# Design review: an antibody Fv against YafQ

The starting binder covered a face of the bacterial mRNA interferase toxin YafQ where an N-terminal strand runs beside helices. Aromatic and aliphatic side chains formed a central patch, bordered by lysines and acidic residues.

Target sequence: MRTIEYSTRFKKDYKRESKGQYRKTLDADLEAVLSLLLSDTPLPTKYKDHILIGNWGNYRECHIKPDLLLIYQLPDENTLSLARLGSHSELFS

Starting Fv: VH: QVQLVQSGAEVKKPGASVKVSCKAFGYTDRLIAIHWVRQAPGQGLEWVGWISMRFPSKRYAQKFQGRVTMTRDTSISTAYMELSRLRSDDTAVYYCARFKPFTDSGPNSWGQGTMVTVSS VL: DIQMTQSPSSVSASVGDRVTIACQASQYDDDDVNWYQQRPGKAPQLLIYAASNLQSGVPSRFSGSGSGTDFTLTINSLQPEDFATYYCQQLLNYLATFGGGTKLEIK

Folding the sequences together gives this model.
Amino acid sequence: MRTIEYSTRFKKDYKRESKGQYRKTLDADLEAVLSLLLSDTPLPTKYKDHILIGNWGNYRECHIKPDLLLIYQLPDENTLSLARLGSHSELFS
Amino acid sequence: QVQLVQSGAEVKKPGASVKVSCKAFGYTDRLIAIHWVRQAPGQGLEWVGWISMRFPSKRYAQKFQGRVTMTRDTSISTAYMELSRLRSDDTAVYYCARFKPFTDSGPNSWGQGTMVTVSS
Amino acid sequence: DIQMTQSPSSVSASVGDRVTIACQASQYDDDDVNWYQQRPGKAPQLLIYAASNLQSGVPSRFSGSGSGTDFTLTINSLQPEDFATYYCQQLLNYLATFGGGTKLEIK
Repeated sequence: MRTIEYSTRFKKDYKRESKGQYRKTLDADLEAVLSLLLSDTPLPTKYKDHILIGNWGNYRECHIKPDLLLIYQLPDENTLSLARLGSHSELFS
Repeated sequence: QVQLVQSGAEVKKPGASVKVSCKAFGYTDRLIAIHWVRQAPGQGLEWVGWISMRFPSKRYAQKFQGRVTMTRDTSISTAYMELSRLRSDDTAVYYCARFKPFTDSGPNSWGQGTMVTVSS
Repeated sequence: DIQMTQSPSSVSASVGDRVTIACQASQYDDDDVNWYQQRPGKAPQLLIYAASNLQSGVPSRFSGSGSGTDFTLTINSLQPEDFATYYCQQLLNYLATFGGGTKLEIK
């Protein structure tokens, strides 16, 4: 079972999103994804989980909603590291 | 509003164990983490550890590693902290507190505290 | 790990005074510092969150400021009920780190 960590940037992203358009469903959606990731359960296809390339090498991205992305990393067998949370334009502009 | 209600005061002898309960009422979000904080008489606040009510995740302060066990029963919204091999310097008020895991916004809620007295 | 250094450890003041309490984080994280008031025999109560946001129901004579590693709690026009112990606190990666506390006593 993994230990969860989060960056200062993820913390700011979460604060922004918790006040945004998805505020009513964010925590439930995060809980669902984080529970799977913490238990090393493969994410269902709807999450479109994949490896990122370029500057984001060694990071993964999944779609909590069609335009609400979680960028995360599995740096070792015991850690889930949360990097970013937001829309495609927010994270990649 | 989240309200945290703790079990009653305990008097224990050195070498014994104590298990304190913390029941949560009125959930306001789904990412609830329960922290345990103690305060010896006349002293400051000391973090003991935390347990998630939603994830199979927890962490203990290094000082308590090997002596503390935190568990939960989600069916009754209750967290537990058990401290073993008690010694006199474990005499303290033990608080449970709800801190939001990712945010600085919104109120924290504290239980009323449970006095644990360790004396021979 | 972040350490929170709080000063002064105690202060004596009179009703009507202005009191400032300082808190310094050992390393930068963000401006995510909370302030608590604790009266004797009671659980701590949140006054200020995110460095400067006043918790609902807290009198406007309380204010917080700061950024980076340096944070302050200010009490303007001290009242009798304000004589208590005050703690700063930061949360990161589920770790709650408290300052050592400041005991505010009546002069």

HC and LC mark the binder's heavy and light chains, numbered sequentially along each chain. All structures and effects were computed, and none was confirmed by experiment. Each mutant was made from the incumbent, the best design up to that point.

## 1. HC Arg30Asn, LC Asp30His and LC Leu91Trp

HC Arg30 in CDR-H1 lay against target Asp27 and Ala28 and formed a salt bridge with Glu31. LC Asp30 grazed target Lys12, and LC Leu91 had no consistent contact. The predicted effect on binding was strongly unfavorable, and the incumbent stayed. The mutant could not be placed reliably, so a lost salt bridge or crowding by tryptophan were only possible explanations.

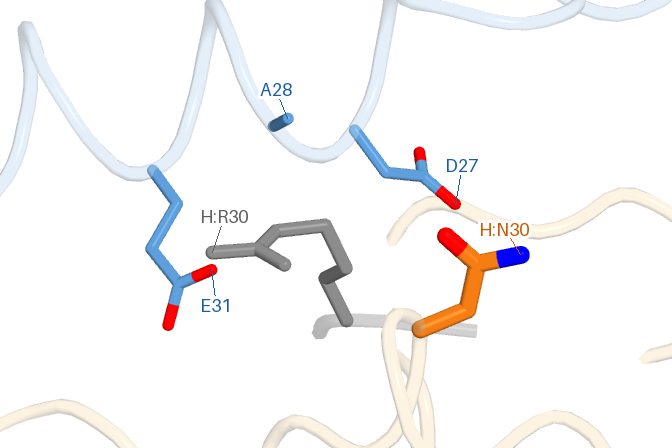
HC Arg30Asn is shown with the old side chain gray, the new one orange, and target Asp27, Ala28 and Glu31 blue. In every panel, a dashed line is a polar contact in that particular model; the text counts only contacts that most of the models share.

## 2. HC Phe55Arg and LC Tyr94Phe

HC Phe55 in CDR-H2 covered the target's helical Glu31, Leu34 and Leu38, while LC Tyr94 in CDR-L3 met target Ile4 and Tyr6. Here the mutations sharply lowered predicted binding and were dropped. No dependable pose emerged. Burying a charge against leucines was a plausible cost, though neither mutation was tested alone.

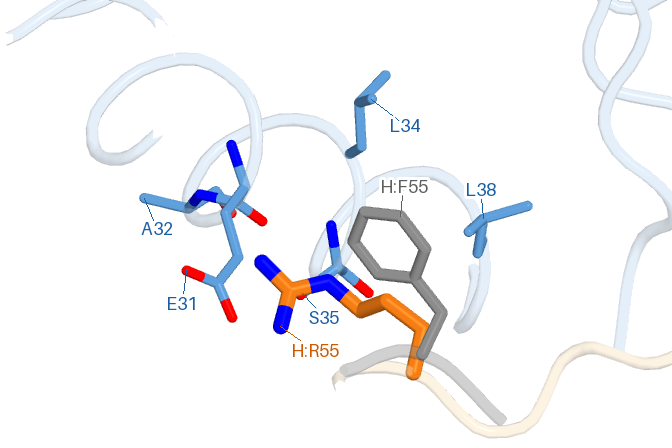
HC Phe55Arg is overlaid on the incumbent's pose beside target Glu31, Leu34 and Leu38.

## 3. HC Pro101Met

HC Pro101 in CDR-H3 had no stable contact with the target. Methionine at this position strengthened modelled binding, and the mutant became the incumbent. It only brushed target Ile4 and Tyr14, but HC Ser57 gained a hydrogen bond to the target's Ile4 backbone, and HC Arg30 added packing against target Glu31. Removing proline's backbone constraint may have let the interface settle.

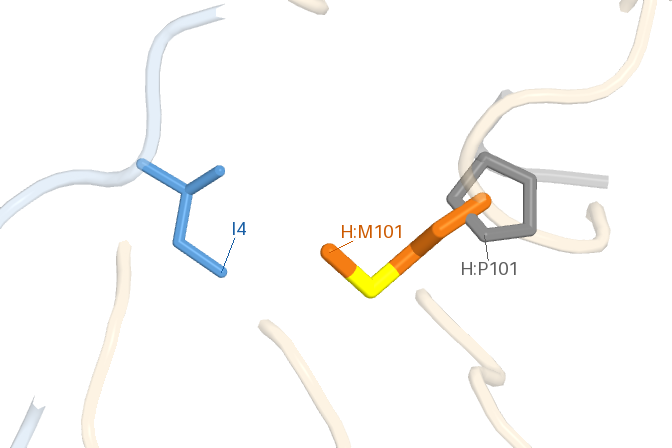
HC Pro101Met is shown near target Ile4.

## 4. HC Pro56Phe, Ser57Glu and Phe102Ile

HC Pro56 touched target Met1, and HC Ser57 bonded to the target's Ile4 backbone. HC Phe102 in CDR-H3 nestled among target Tyr6, Phe10, Tyr14, Leu34 and Leu82. The computed effect on binding was heavily unfavorable, so the set was discarded. Both CDR-H2 positions kept their partners, but isoleucine lost target Leu34 and Leu82, and HC Asp104 lost its salt bridge with target Lys15. An underfilled hydrophobic pocket probably contributed.

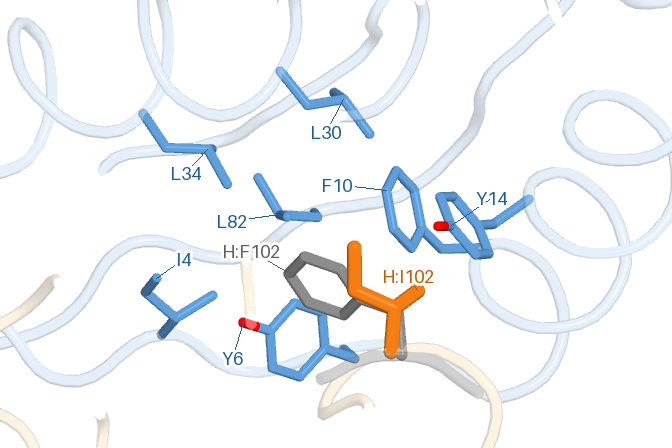
HC Phe102Ile is shown among target Tyr6, Phe10, Tyr14, Leu34 and Leu82.

## 5. HC Arg59Leu, LC Leu91Trp and LC Asn93Ile

HC Arg59 rested on target Thr3. In CDR-L3, LC Leu91 skimmed target Lys11, and LC Asn93 hydrogen-bonded to the target's Tyr6 backbone. Here predicted binding fell steeply, and the incumbent held. Without a reliable pose, the cause stayed open. Isoleucine's side chain cannot make that hydrogen bond, and the bulky tryptophan, shared with mutant 1, was also suspect.

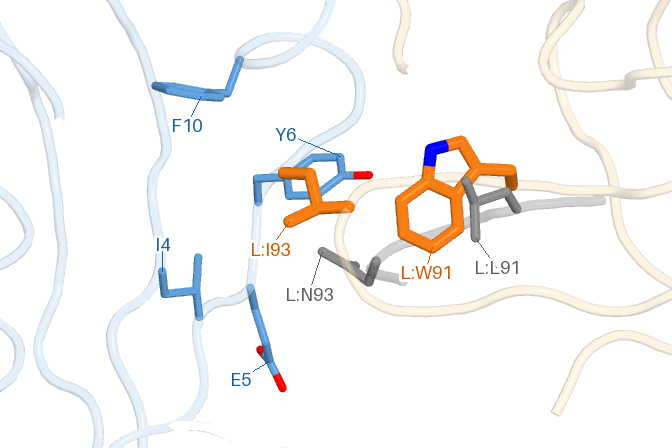
LC Asn93Ile and Leu91Trp are overlaid on the incumbent's pose near target Ile4, Glu5, Tyr6 and Phe10.

## 6. HC Phe102Leu

HC Phe102 spanned the pocket from target Tyr6, Phe10 and Tyr14 to Leu34 and Leu82. This lone mutation was predicted to weaken binding to the target and was not kept. Leucine retained the aromatic neighbours and bonded through its backbone to target Tyr6, but missed both target leucines. HC Ser57 also lost its bond to the target strand, while LC Tyr94 gained one. The pocket apparently preferred the reach of a flat ring.

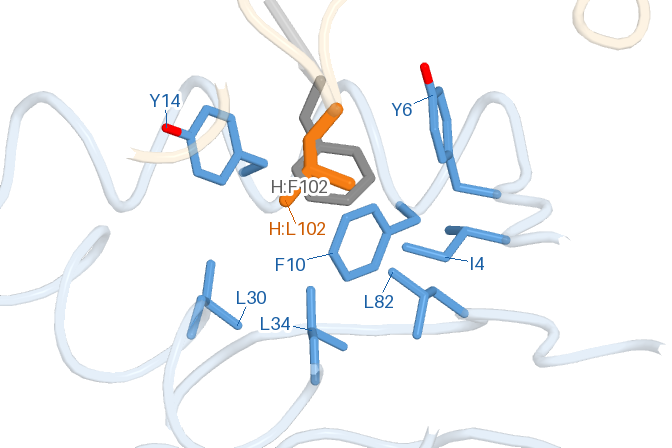
HC Phe102Leu is shown with target Tyr6, Phe10, Tyr14, Leu34 and Leu82.

## 7. HC Lys100Ile and Met101Tyr

HC Lys100 formed a salt bridge with target Asp27, while HC Met101 lightly touched target Ile4 and Tyr14. The pair's predicted effect on binding was unfavorable, leaving the incumbent in place. Isoleucine found no lasting partner, and tyrosine only grazed target Tyr6 and Tyr14. HC Arg30 took up a bridge to target Asp27 but lost its packing along that helix, which may have been a poor exchange.

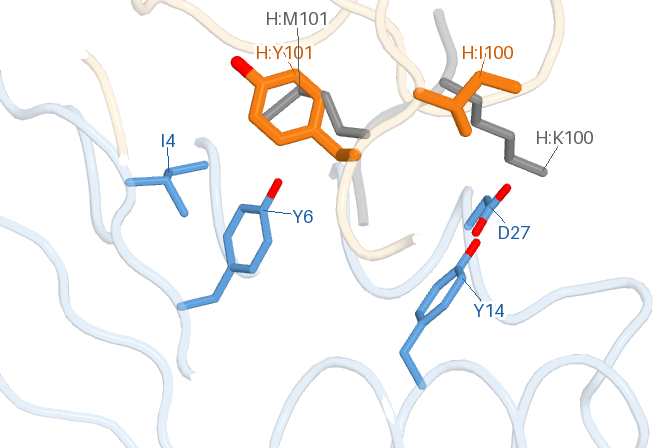
HC Met101Tyr and Lys100Ile are shown with target Ile4, Tyr6, Tyr14 and Asp27.

## 8. HC Ser57Asn and Lys58Thr

HC Ser57 hydrogen-bonded to the target's Ile4 backbone, and HC Lys58 just reached target Thr3. Here modelled binding held about steady, and the incumbent remained. Asparagine lay against target Thr3 and Ile4, while threonine made no consistent contact. The new packing perhaps offset the missing hydrogen bond.

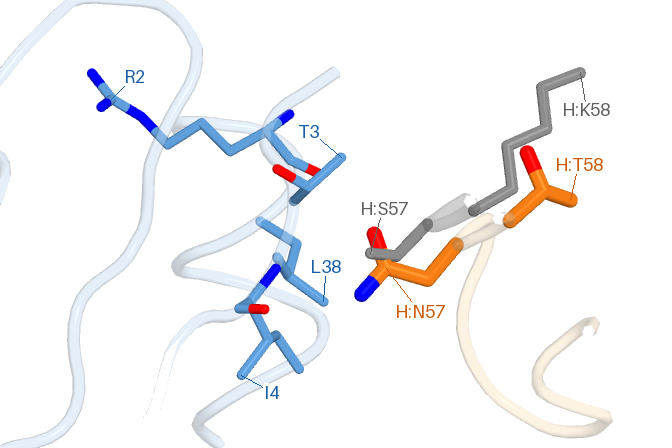
HC Ser57Asn and Lys58Thr are shown beside target Arg2, Thr3, Ile4 and Leu38.

## 9. HC Thr103Trp and LC Asp30Thr

HC Thr103 brushed target Lys11 and Tyr14. LC Asp30 in CDR-L1 met target Thr8 and formed a salt bridge with Lys12. Together the mutations weakened predicted binding and were set aside. Tryptophan settled against target Tyr14, which HC Phe102 ceased to cover, and threonine touched target Lys12 without pairing its charge. Competition for the tyrosine or the lost bridge may have outweighed gains elsewhere, including a bridge from LC Asp32 to target Lys15.

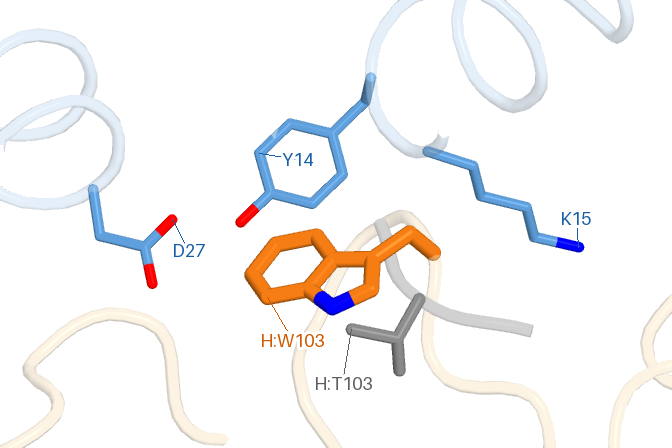
HC Thr103Trp is shown near target Tyr14, Lys15 and Asp27.

## 10. HC Phe55Leu and Pro56Leu

HC Phe55 contacted target Ile4, Glu31, Leu34, Ser35 and Leu38, and HC Pro56 leaned on target Met1. The computed effect on binding was favorable, and both mutations were carried forward. HC Leu55 kept target Glu31, Leu34 and Leu38, and HC Leu56 kept target Met1. Target Tyr14 gained a hydrogen bond from HC Lys100 and packing from HC Thr103. A smaller hydrophobe on the helix may have eased the fit, although neither mutation could be credited alone.

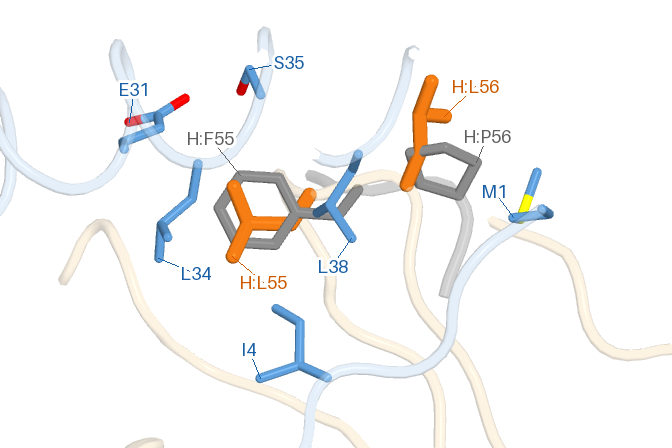
HC Phe55Leu and Pro56Leu are shown against target Met1, Glu31, Leu34 and Leu38.

## 11. HC Arg59Glu and Asp104Lys

HC Arg59 lay against target Thr3, and HC Asp104 made marginal contact with target Lys15. Here the charge reversals kept predicted binding roughly level and were not adopted. Glutamate grazed target Thr3 and lysine met target Lys11, while HC Ser57 and Lys100 lost polar bonds to the target. The contacts did not explain why this cost so little.

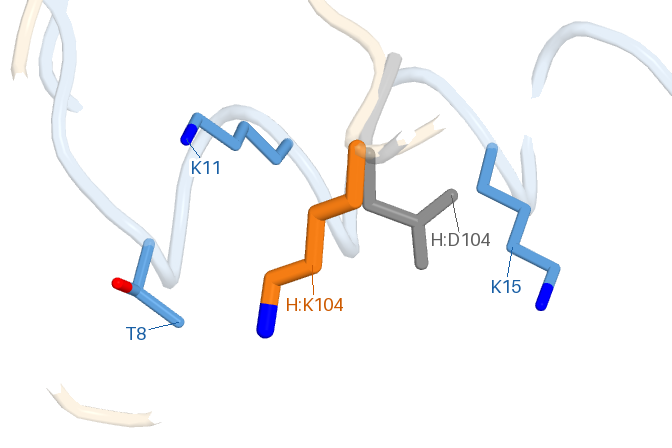
HC Asp104Lys is shown with target Thr8, Lys11 and Lys15.

## 12. HC Arg54His and Phe102Met

HC Arg54 in CDR-H2 lay along target Glu31 and paired with its charge. HC Phe102 filled its pocket, which now included target Leu30. These mutations were expected to weaken binding to the target, and the incumbent stood. Histidine only skimmed target Glu31 and Ser35. Methionine kept target Phe10, Tyr14 and Leu82 but lost Tyr6, Leu30 and Leu34. The missing salt bridge, the looser pocket or both could have been responsible.

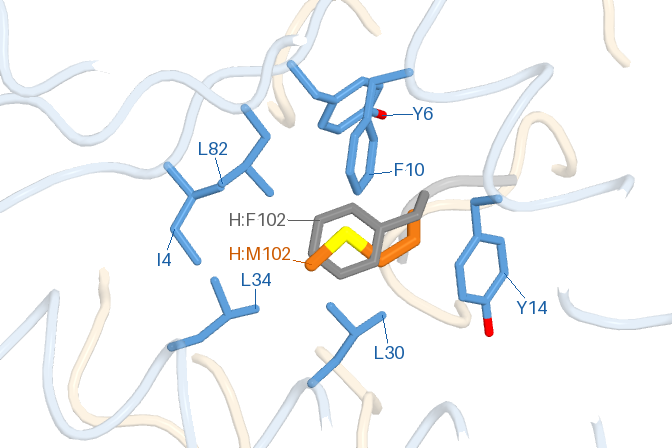
HC Phe102Met is shown among target Tyr6, Phe10, Tyr14, Leu30, Leu34 and Leu82.

## 13. LC Tyr94Leu

LC Tyr94 rested on target Glu5 and Tyr6 and hydrogen-bonded to the latter's backbone. The predicted effect on binding was favorable, making this mutant the incumbent. Leucine stayed against target Tyr6 and bonded to it through its own backbone, while HC Arg59 loosened from target Thr3. A compact hydrophobe seemed to suit the strand, though the contacts alone did not account for the gain.

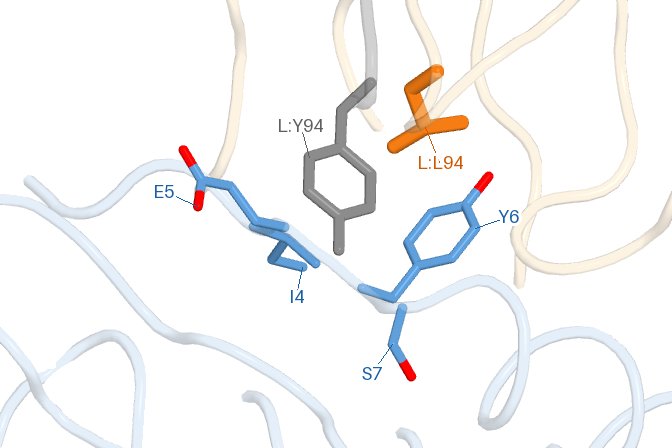
LC Tyr94Leu is shown beside target Ile4, Glu5, Tyr6 and Ser7.

## 14. HC Leu56Pro, HC Pro107Phe and LC Asp31Asn

HC Leu56 touched target Met1, whereas HC Pro107 in CDR-H3 and LC Asp31 in CDR-L1 had no regular target partners. Here the mutations raised modelled binding, and all were retained. The restored proline sat against target Ser35 and Leu38, while the other new residues still lacked steady contacts. HC Asp29 no longer lay close to the like charge of target Asp27, though HC Lys100 lost target Tyr14. Better helix packing or reduced repulsion may have helped, but individual contributions were unresolved.

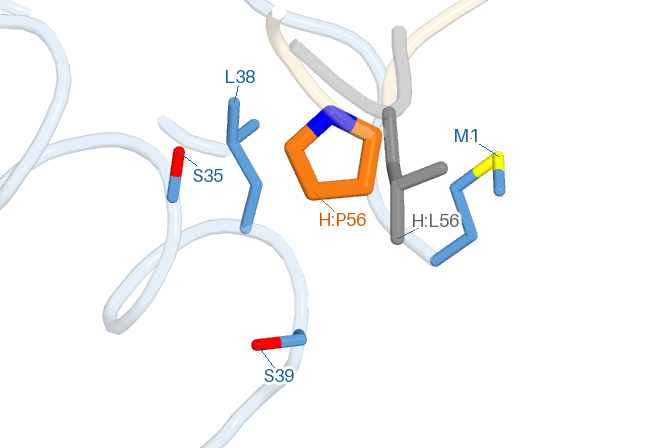
HC Leu56Pro is shown with target Met1, Ser35, Leu38 and Ser39.

## 15. HC Arg59Ser

HC Arg59 in CDR-H2 now only grazed target Thr3. Serine left predicted binding essentially as it was, and the incumbent stayed. The same faint contact persisted, suggesting that neither length nor charge mattered much here.

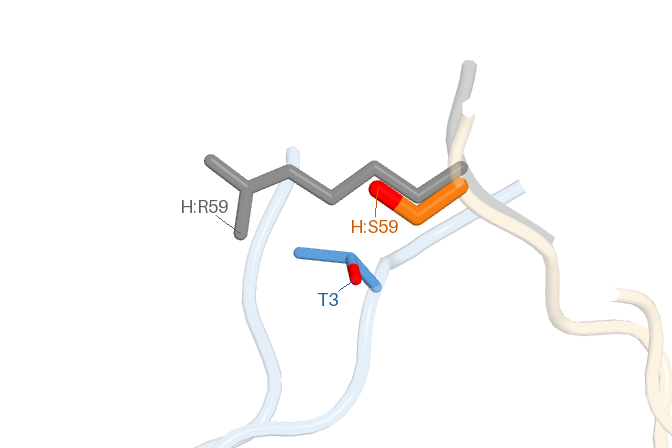
HC Arg59Ser is shown near target Thr3.

## 16. LC Asn93His

LC Asn93 contacted target Glu5 and hydrogen-bonded to the target's Tyr6 backbone. The computed effect on binding was about neutral, so asparagine was kept. Histidine preserved the bond and shifted its packing to target Tyr6, suggesting that either polar side chain could serve.

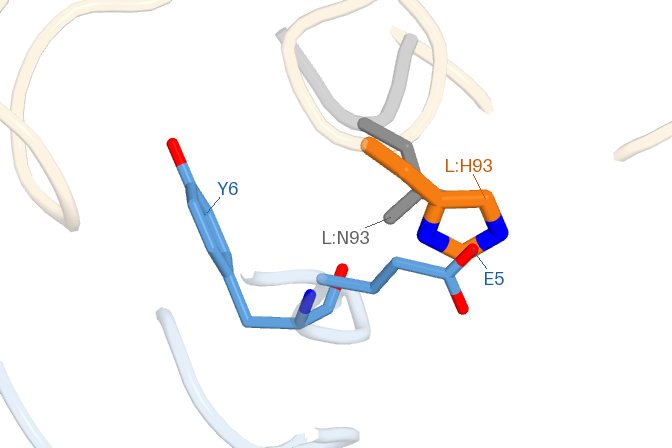
LC Asn93His is shown beside target Glu5 and Tyr6.

## The resulting design and the target's preferences

Mutant 14 ranked best overall, with predicted binding far better than the start's. It differed from the start by HC Phe55Leu, Pro101Met and Pro107Phe, and LC Asp31Asn and Tyr94Leu.

Final Fv: VH: QVQLVQSGAEVKKPGASVKVSCKAFGYTDRLIAIHWVRQAPGQGLEWVGWISMRLPSKRYAQKFQGRVTMTRDTSISTAYMELSRLRSDDTAVYYCARFKMFTDSGFNSWGQGTMVTVSS VL: DIQMTQSPSSVSASVGDRVTIACQASQYDDNDVNWYQQRPGKAPQLLIYAASNLQSGVPSRFSGSGSGTDFTLTINSLQPEDFATYYCQQLLNLLATFGGGTKLEIK

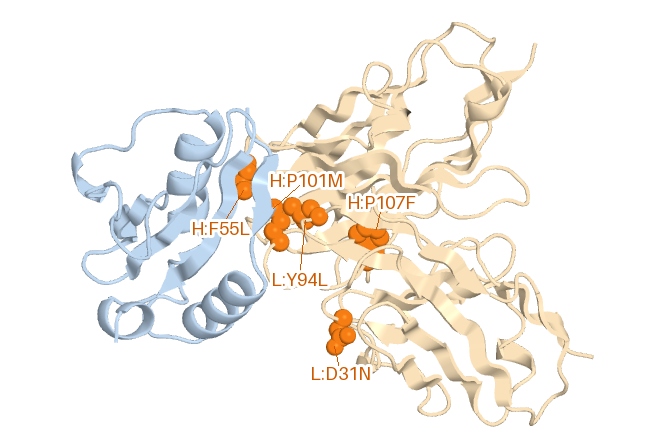
The final complex is shown with the target pale blue, the binder pale orange, and side chains differing from the start as orange spheres.

The predictions favored phenylalanine at HC 102, reaching past target Tyr6, Phe10 and Tyr14 to Leu34 and Leu82. Every mutant with a nonaromatic replacement fared worse. Along the helix from target Asp27 to Leu38, they favored arginines at HC 30 and 54 paired with target Glu31, and leucine and proline at HC 55 and 56 over the hydrophobic stretch, although that evidence came from combined mutations.

At the target strand, the preferred arrangement had leucine at LC 94 and polar side chains at HC 57 and LC 93 that could bond to target backbone. Methionine outranked proline at HC 101, while HC 59 tolerated serine or glutamate. The predictions argued against underfilling the pocket and, less certainly, against arginine at HC 55, tryptophan at LC 91 or HC 103, and removing the arginines that faced target Glu31.